The target is a glycerol dehydratase reactivase beta/small subunit family protein from an unclassified Haladaptatus.

Target sequence: MSNTVPSLRPQILVYHHGGRCDVLDFVEYGIEEEGVPWQVERIPRDELLMVANMAAEDSRLGIGIAIGDGNPSRIVLQHERMPEEQPIFDLSSPTTTQARLLGANSARLAKRTPLKRIRE

Starting nanobody, numbered sequentially along the chain: EVQLVESGGGLVQPGGSLRLSCVGSGRTFENGRSGWYRQAPGQEPEFLARIYKSGFLRYADSVKGRFTISRDLAKSTVYLQMDYLKPEDTAVYYCNAKISGYSDEAWGQGTQVTVSS

Every structure here is modelled, and every statement about binding is a prediction drawn from those models, not a measurement.

## Round 1: Y52→F + E105→M

The computed result for Y52→F + E105→M is much weaker binding than the starting nanobody, our first reference. In CDR2, Y52 lies against target M54, E57 and D58 and hydrogen-bonds to D58, while CDR3's E105 only grazes the target. The variant cannot be placed reliably. Losing the tyrosine hydroxyl is a plausible cause, though the changes are not separated.

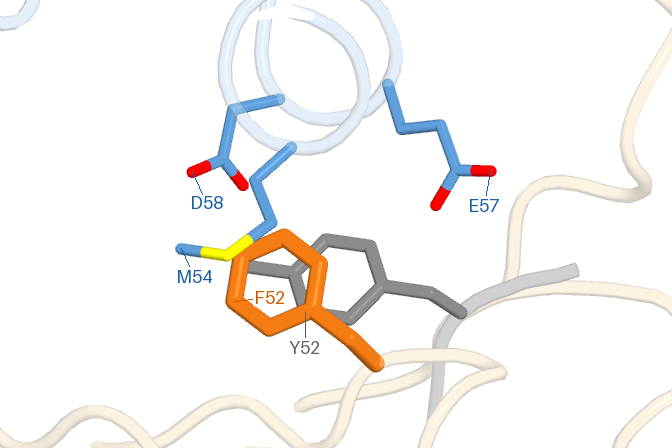
Y52→F beside target M54, E57 and D58, with the old side chain gray, the new one orange and target residues blue. Each close-up shows one of several predicted models, with close polar atoms joined by dashes; the description keeps to bonds found in a majority of the models.

## Round 2: R33→K + K98→Q

Per the model, binding falls after R33→K + K98→Q. CDR1's R33 hydrogen-bonds to the backbone of target E57 and D58, and CDR3's K98 forms a salt bridge with target E80. Lysine lacks arginine's spread of donors and glutamine has no charge, but without a trustworthy pose neither can be singled out.

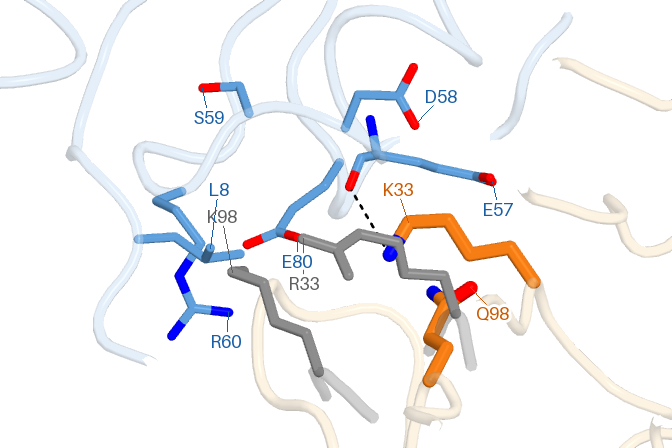
R33→K + K98→Q with target E57, D58, R60 and E80.

## Round 3: R58→E

Judged against the reference, the R58→E variant's predicted hold is far looser. CDR2's R58 forms salt bridges with target E41 and D58. No dependable pose emerges, but a carboxylate facing these acids would presumably turn attraction into repulsion.

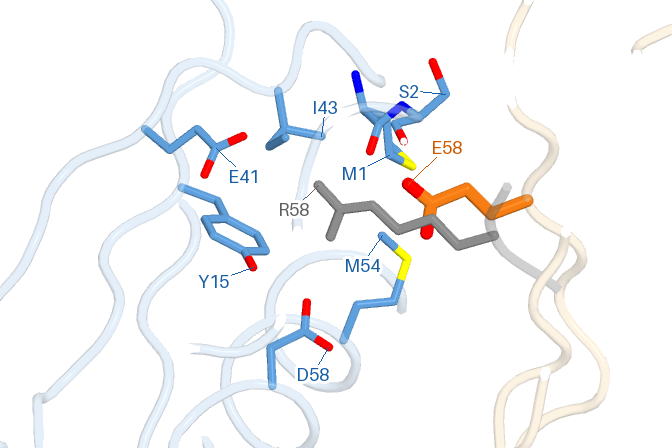
R58→E with target Y15, E41, I43 and D58.

## Round 4: R33→Y

The takeaway for R33→Y is that predicted binding deteriorates. Tyrosine still rests on target E57 but gives up arginine's hydrogen bonds to the backbone there. A new salt bridge from binder E105 to target R60 apparently does not compensate.

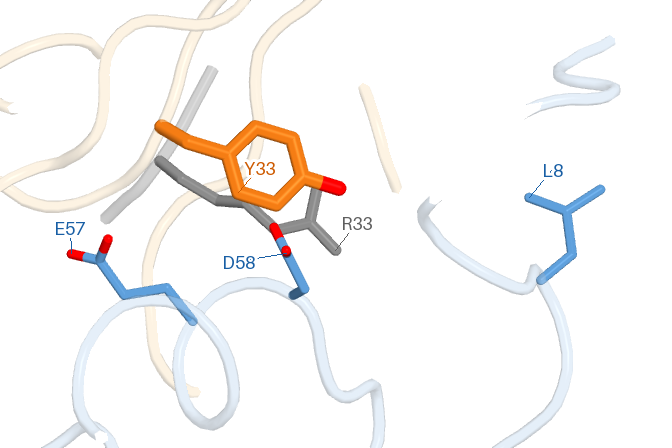
R33→Y beside target E57 and D58.

## Round 5: F56→I + Y102→Q

Carrying F56→I + Y102→Q, the nanobody is predicted to bind more strongly, and it becomes the reference. In CDR2, F56 covers target R45, M50 and M54, whereas isoleucine settles on M50. CDR3's position 102 only brushes target E80, before and after. These contacts do not explain the gain.

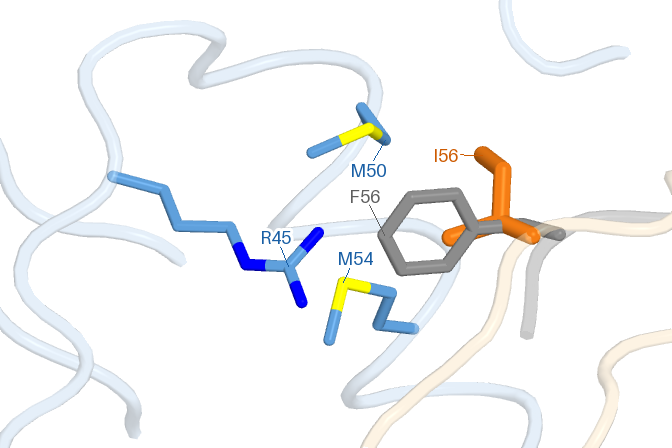
F56→I with target R45, M50 and M54.

## Round 6: S54→G + R58→T

For S54→G + R58→T, computed binding is much weaker. CDR2's position 54 has no lasting contact either way. The reference's R58 hydrogen-bonds to target Y15 besides pairing with E41 and D58, while threonine scarcely reaches target I43, and the pose moves. That lost network is the likelier cause, though glycine may also loosen the loop.

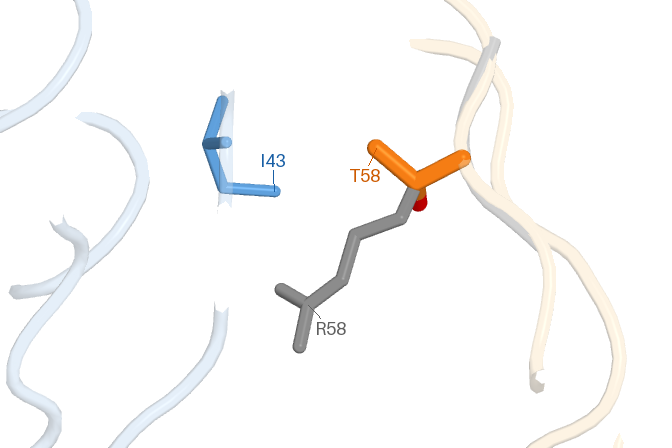
R58→T near target I43, with the old binder laid onto the new pose.

## Round 7: R33→N + I99→Q

Modelled binding rises after R33→N + I99→Q, making this the new reference. Asparagine replaces arginine's backbone contacts with a hydrogen bond to target E57, while CDR3's position 99 makes no steady contact. The nanobody resettles, bringing framework Y37 and P45 against target L8, and its R58 against target I43. A shorter side chain at 33 may permit this seating, but Q99 could contribute.

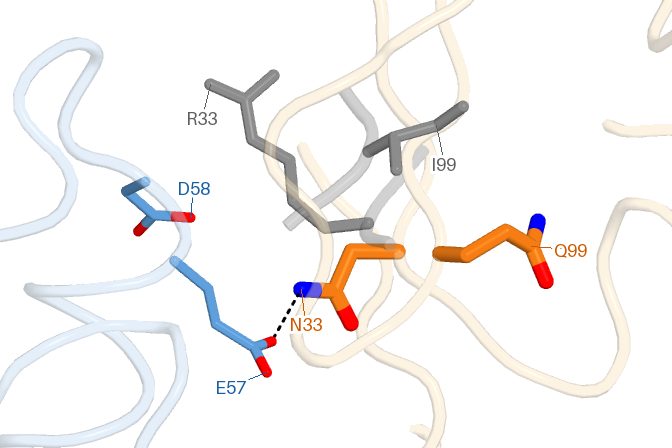
R33→N + I99→Q with target E57 and D58.

## Round 8: R58→L

Against the reference, the R58→L variant's predicted grip is looser. Leucine keeps the contact with target I43 but loses the bonds to Y15, E41 and D58. Nonpolar contact alone seems a poor substitute for arginine's charge and hydrogen bonding.

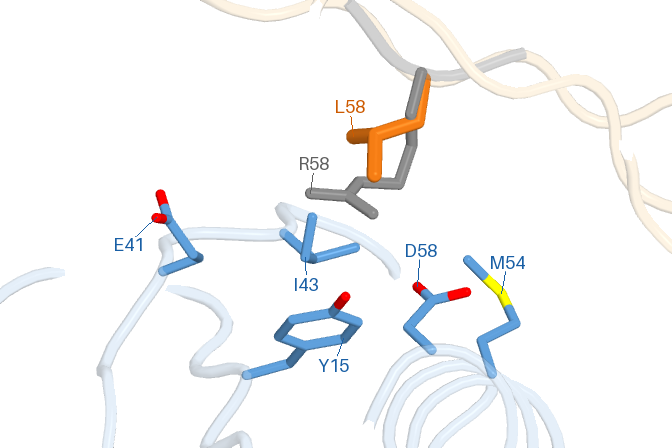
R58→L among target Y15, E41, I43 and D58.

## Round 9: N33→R + I56→F

With the reversions N33→R + I56→F, predicted binding deteriorates. Arginine regains the backbone of target E57 and D58, and phenylalanine contacts target M50 and M54 in place of R45 and M50. The pose shifts, and binder P45, R58 and Y94 lose contact with target L8, I43 and P6 respectively. The overall seating may matter more than the recovered bonds.

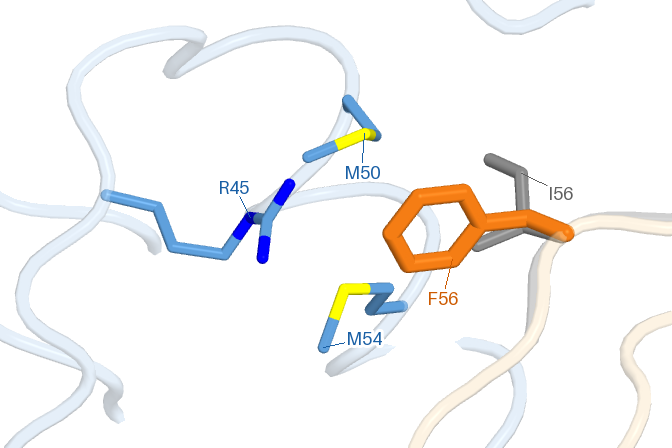
I56→F with target R45, M50 and M54, the old binder laid onto the new pose.

## Round 10: R58→L + S103→R

Carrying R58→L + S103→R, the nanobody is expected to bind far more weakly. Leucine again keeps only target I43. In CDR3, S103 skims target E80 and R81, whereas arginine pairs with E80 but brings its positive charge near R81. The drop exceeds that of R58→L alone, so R103 probably adds a cost, perhaps through this repulsion.

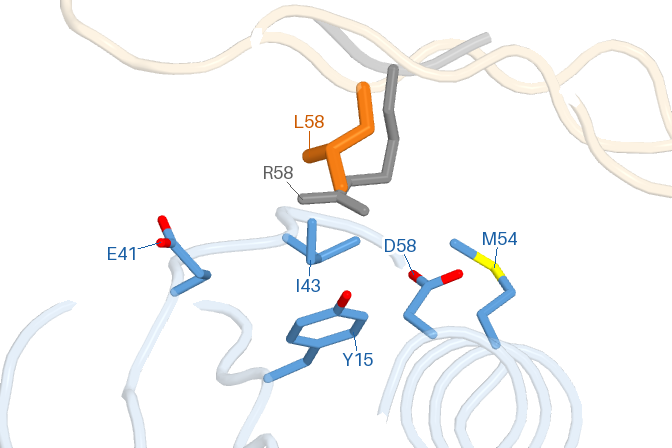
R58→L with target Y15, E41, I43 and D58.

## Round 11: N96→H + G101→Y

Computed binding is weaker for N96→H + G101→Y, both in CDR3. Position 96 stays marginal. G101's backbone bonds to target E57, whereas tyrosine's bonds to E80 and its ring lies against L61, G62, H79 and R81. Meanwhile binder P45 and R58 come away from target L8 and I43, which may offset the added contact.

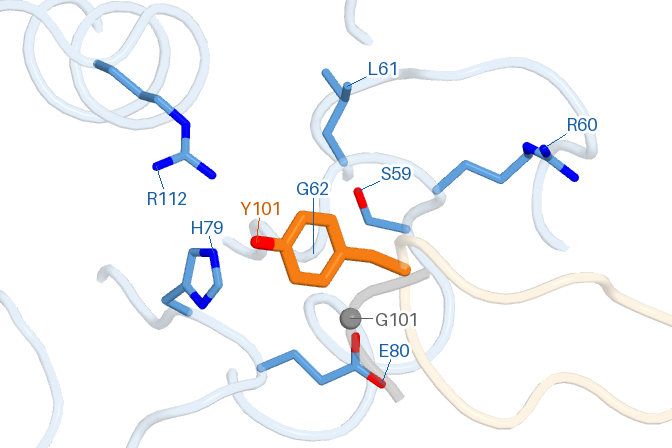
G101→Y near target L61, G62, H79 and E80, with the old binder laid onto the new pose.

## Round 12: I56→F

Per the model, I56→F leaves binding about where it is, and the reference keeps isoleucine. The ring stays against target R45 and exchanges M50 for M54, so this patch seems to accept either hydrophobic shape. That points to N33→R as the main liability in round 9.

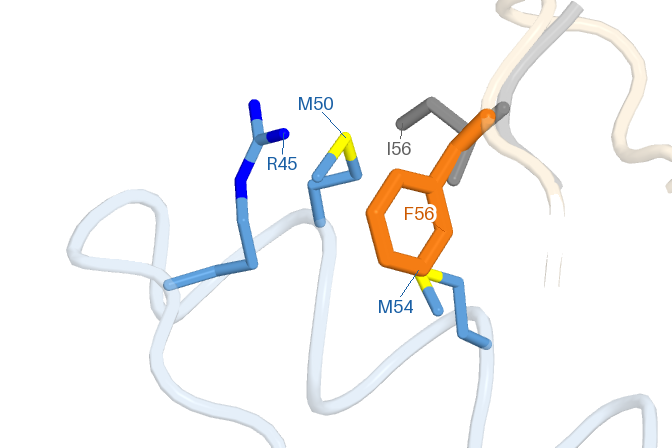
I56→F against target R45, M50 and M54.

## Round 13: I56→L + S103→G

The I56→L + S103→G variant's predicted hold is looser than the reference's. Leucine touches target R45 and M54, as the tolerated phenylalanine does, and glycine only grazes target E80. Binder R58 loses its contact with target I43. A more flexible CDR3 could be responsible, but neither change is isolated.

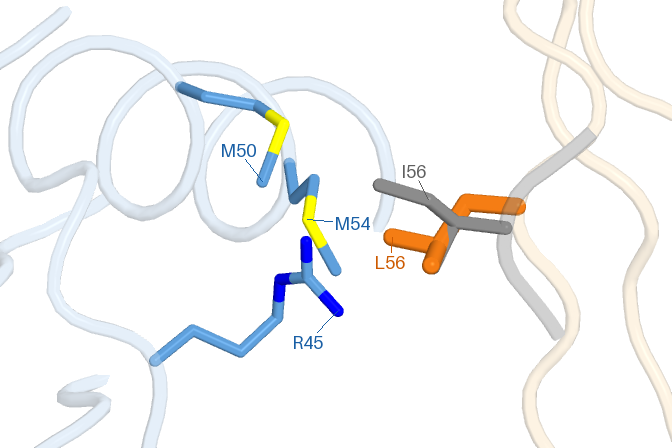
I56→L with target R45, M50 and M54.

## Round 14: Y52→H + G101→W

For Y52→H + G101→W, predicted binding holds roughly steady, and the reference stands. Histidine hydrogen-bonds to target E57 instead of D58 and touches M50 and M54. Tryptophan trades glycine's backbone bond for contact with target E80 and R81. In the shifted pose, binder K53 gains a salt bridge to target E57 while K98 loses its own to target E80, so gains and losses may cancel.

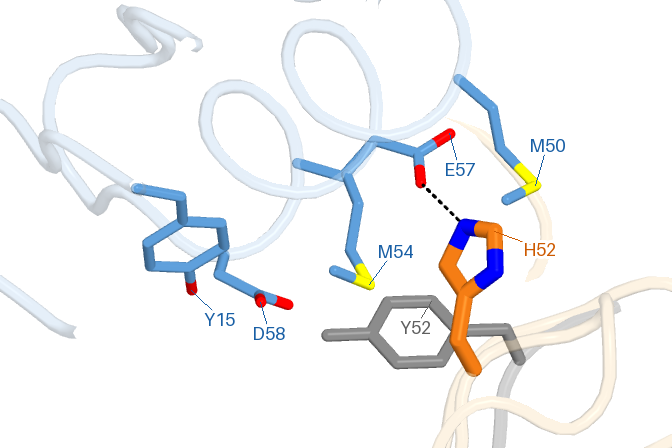
Y52→H with target M50, M54, E57 and D58.

## Round 15: N33→K

Carrying N33→K, the nanobody is probably a much weaker binder. Lysine bonds to the backbone of target E57 and even forms a salt bridge with D58. Yet binder P45 and R58 lose target L8 and I43, as in round 9, and K98 loses its bond to the target's E57 backbone. A long side chain here seems to disturb this seating.

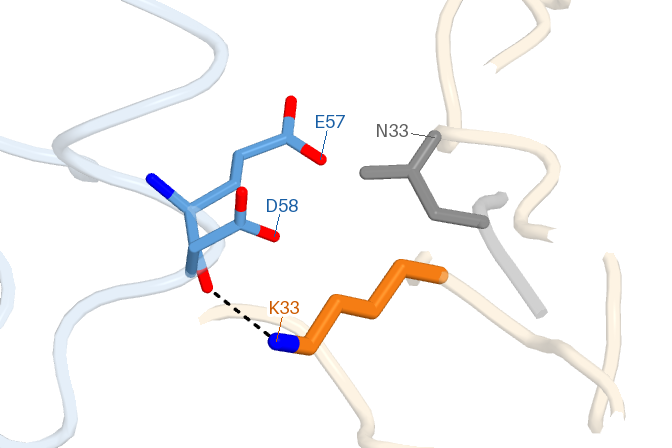
N33→K beside target E57 and D58.

## Round 16: Y52→K + I56→D

The computation gives much weaker binding for Y52→K + I56→D. These CDR2 residues normally cover target M54 and M50, with Y52 also bonding to target D58. No reliable pose is found, but charged groups would be expected to suit a methionine surface poorly.

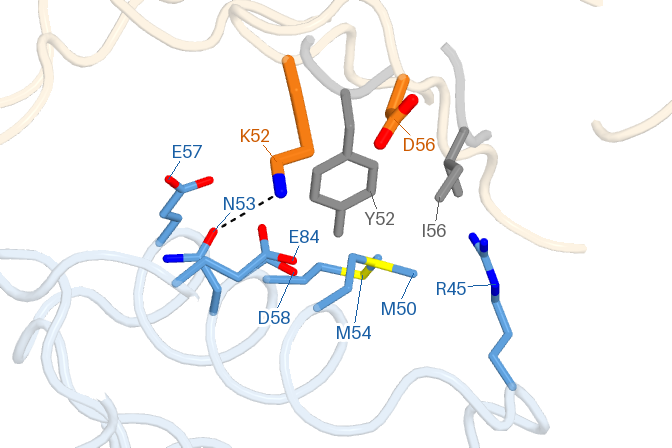
Y52→K + I56→D near target R45, M50, M54 and D58.

## Round 17: G101→K

Modelled binding moves upward with G101→K, which becomes the reference. Replacing glycine's backbone bond to target E57, lysine lies along target R81 and hydrogen-bonds to N53 and the backbone of M82. Binder S103 gains a hydrogen bond to target E80, and E105 comes against target R60. A flexible chain with a donor at its tip appears to suit this site, offering bonds the aromatics did not make.

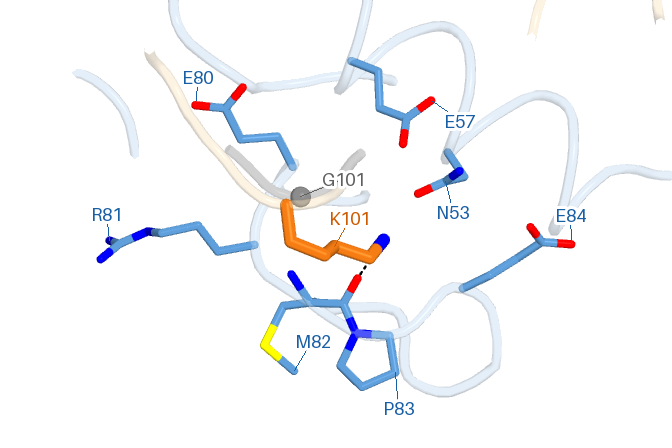
G101→K with target N53, E57, R81 and M82.

## Round 18: E30→D

Judged against the reference, the E30→D variant's predicted hold is about the same, so the change is not kept. This CDR1 position has no steady target contact with either acid. Binder I56 picks up target M54, to no evident effect.

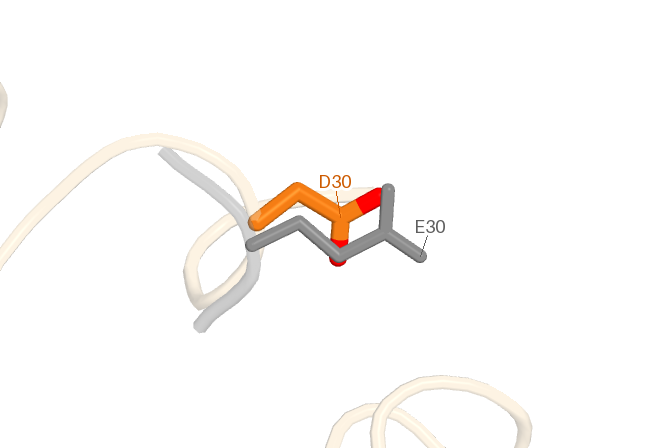
E30→D, with no target residue close enough to be drawn.

## What the predictions favor

The best design is that of round 17, carrying R33→N + F56→I + I99→Q + G101→K + Y102→Q. It has a confidently modelled interface and is predicted to bind far better than the start.

Final sequence: EVQLVESGGGLVQPGGSLRLSCVGSGRTFENGNSGWYRQAPGQEPEFLARIYKSGILRYADSVKGRFTISRDLAKSTVYLQMDYLKPEDTAVYYCNAKQSKQSDEAWGQGTQVTVSS

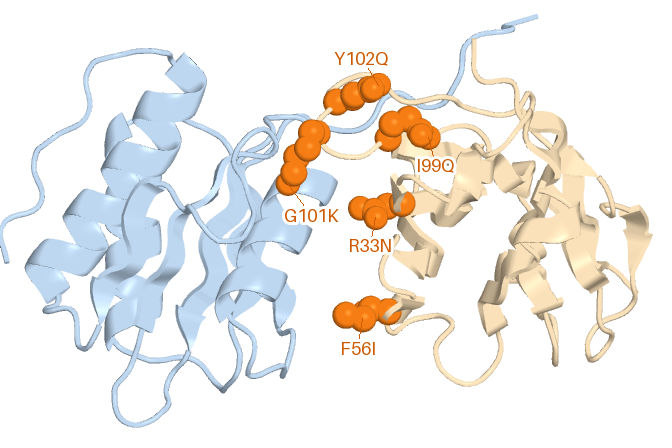
The final complex, with the target pale blue, the binder pale orange and side chains that differ from the start as orange spheres.

The predictions favor arginine at binder position 58, facing target Y15, E41 and D58. Every replacement tried there fares worse. Binder R50 and Y52 also engage target D58, and position 52 seems to want a ring that can hydrogen-bond. Position 56 takes isoleucine or phenylalanine against the target's R45, M50 and M54 patch, and charges at 52 and 56 together are disfavored.

At binder position 33, the final seating favors a short, neutral asparagine bonded to target E57 over lysine or arginine. In CDR3, K101 reaches target N53 and M82, K98 and a small polar S103 meet target E80, and E105 pairs with target R60. Arginine at 103, close to target R81, is best avoided. Framework Y37, P45, Y94 and W107 supply nonpolar surface for the target's V5, P6 and L8, and new local contacts tend not to pay when they cost the fit against target L8 and I43.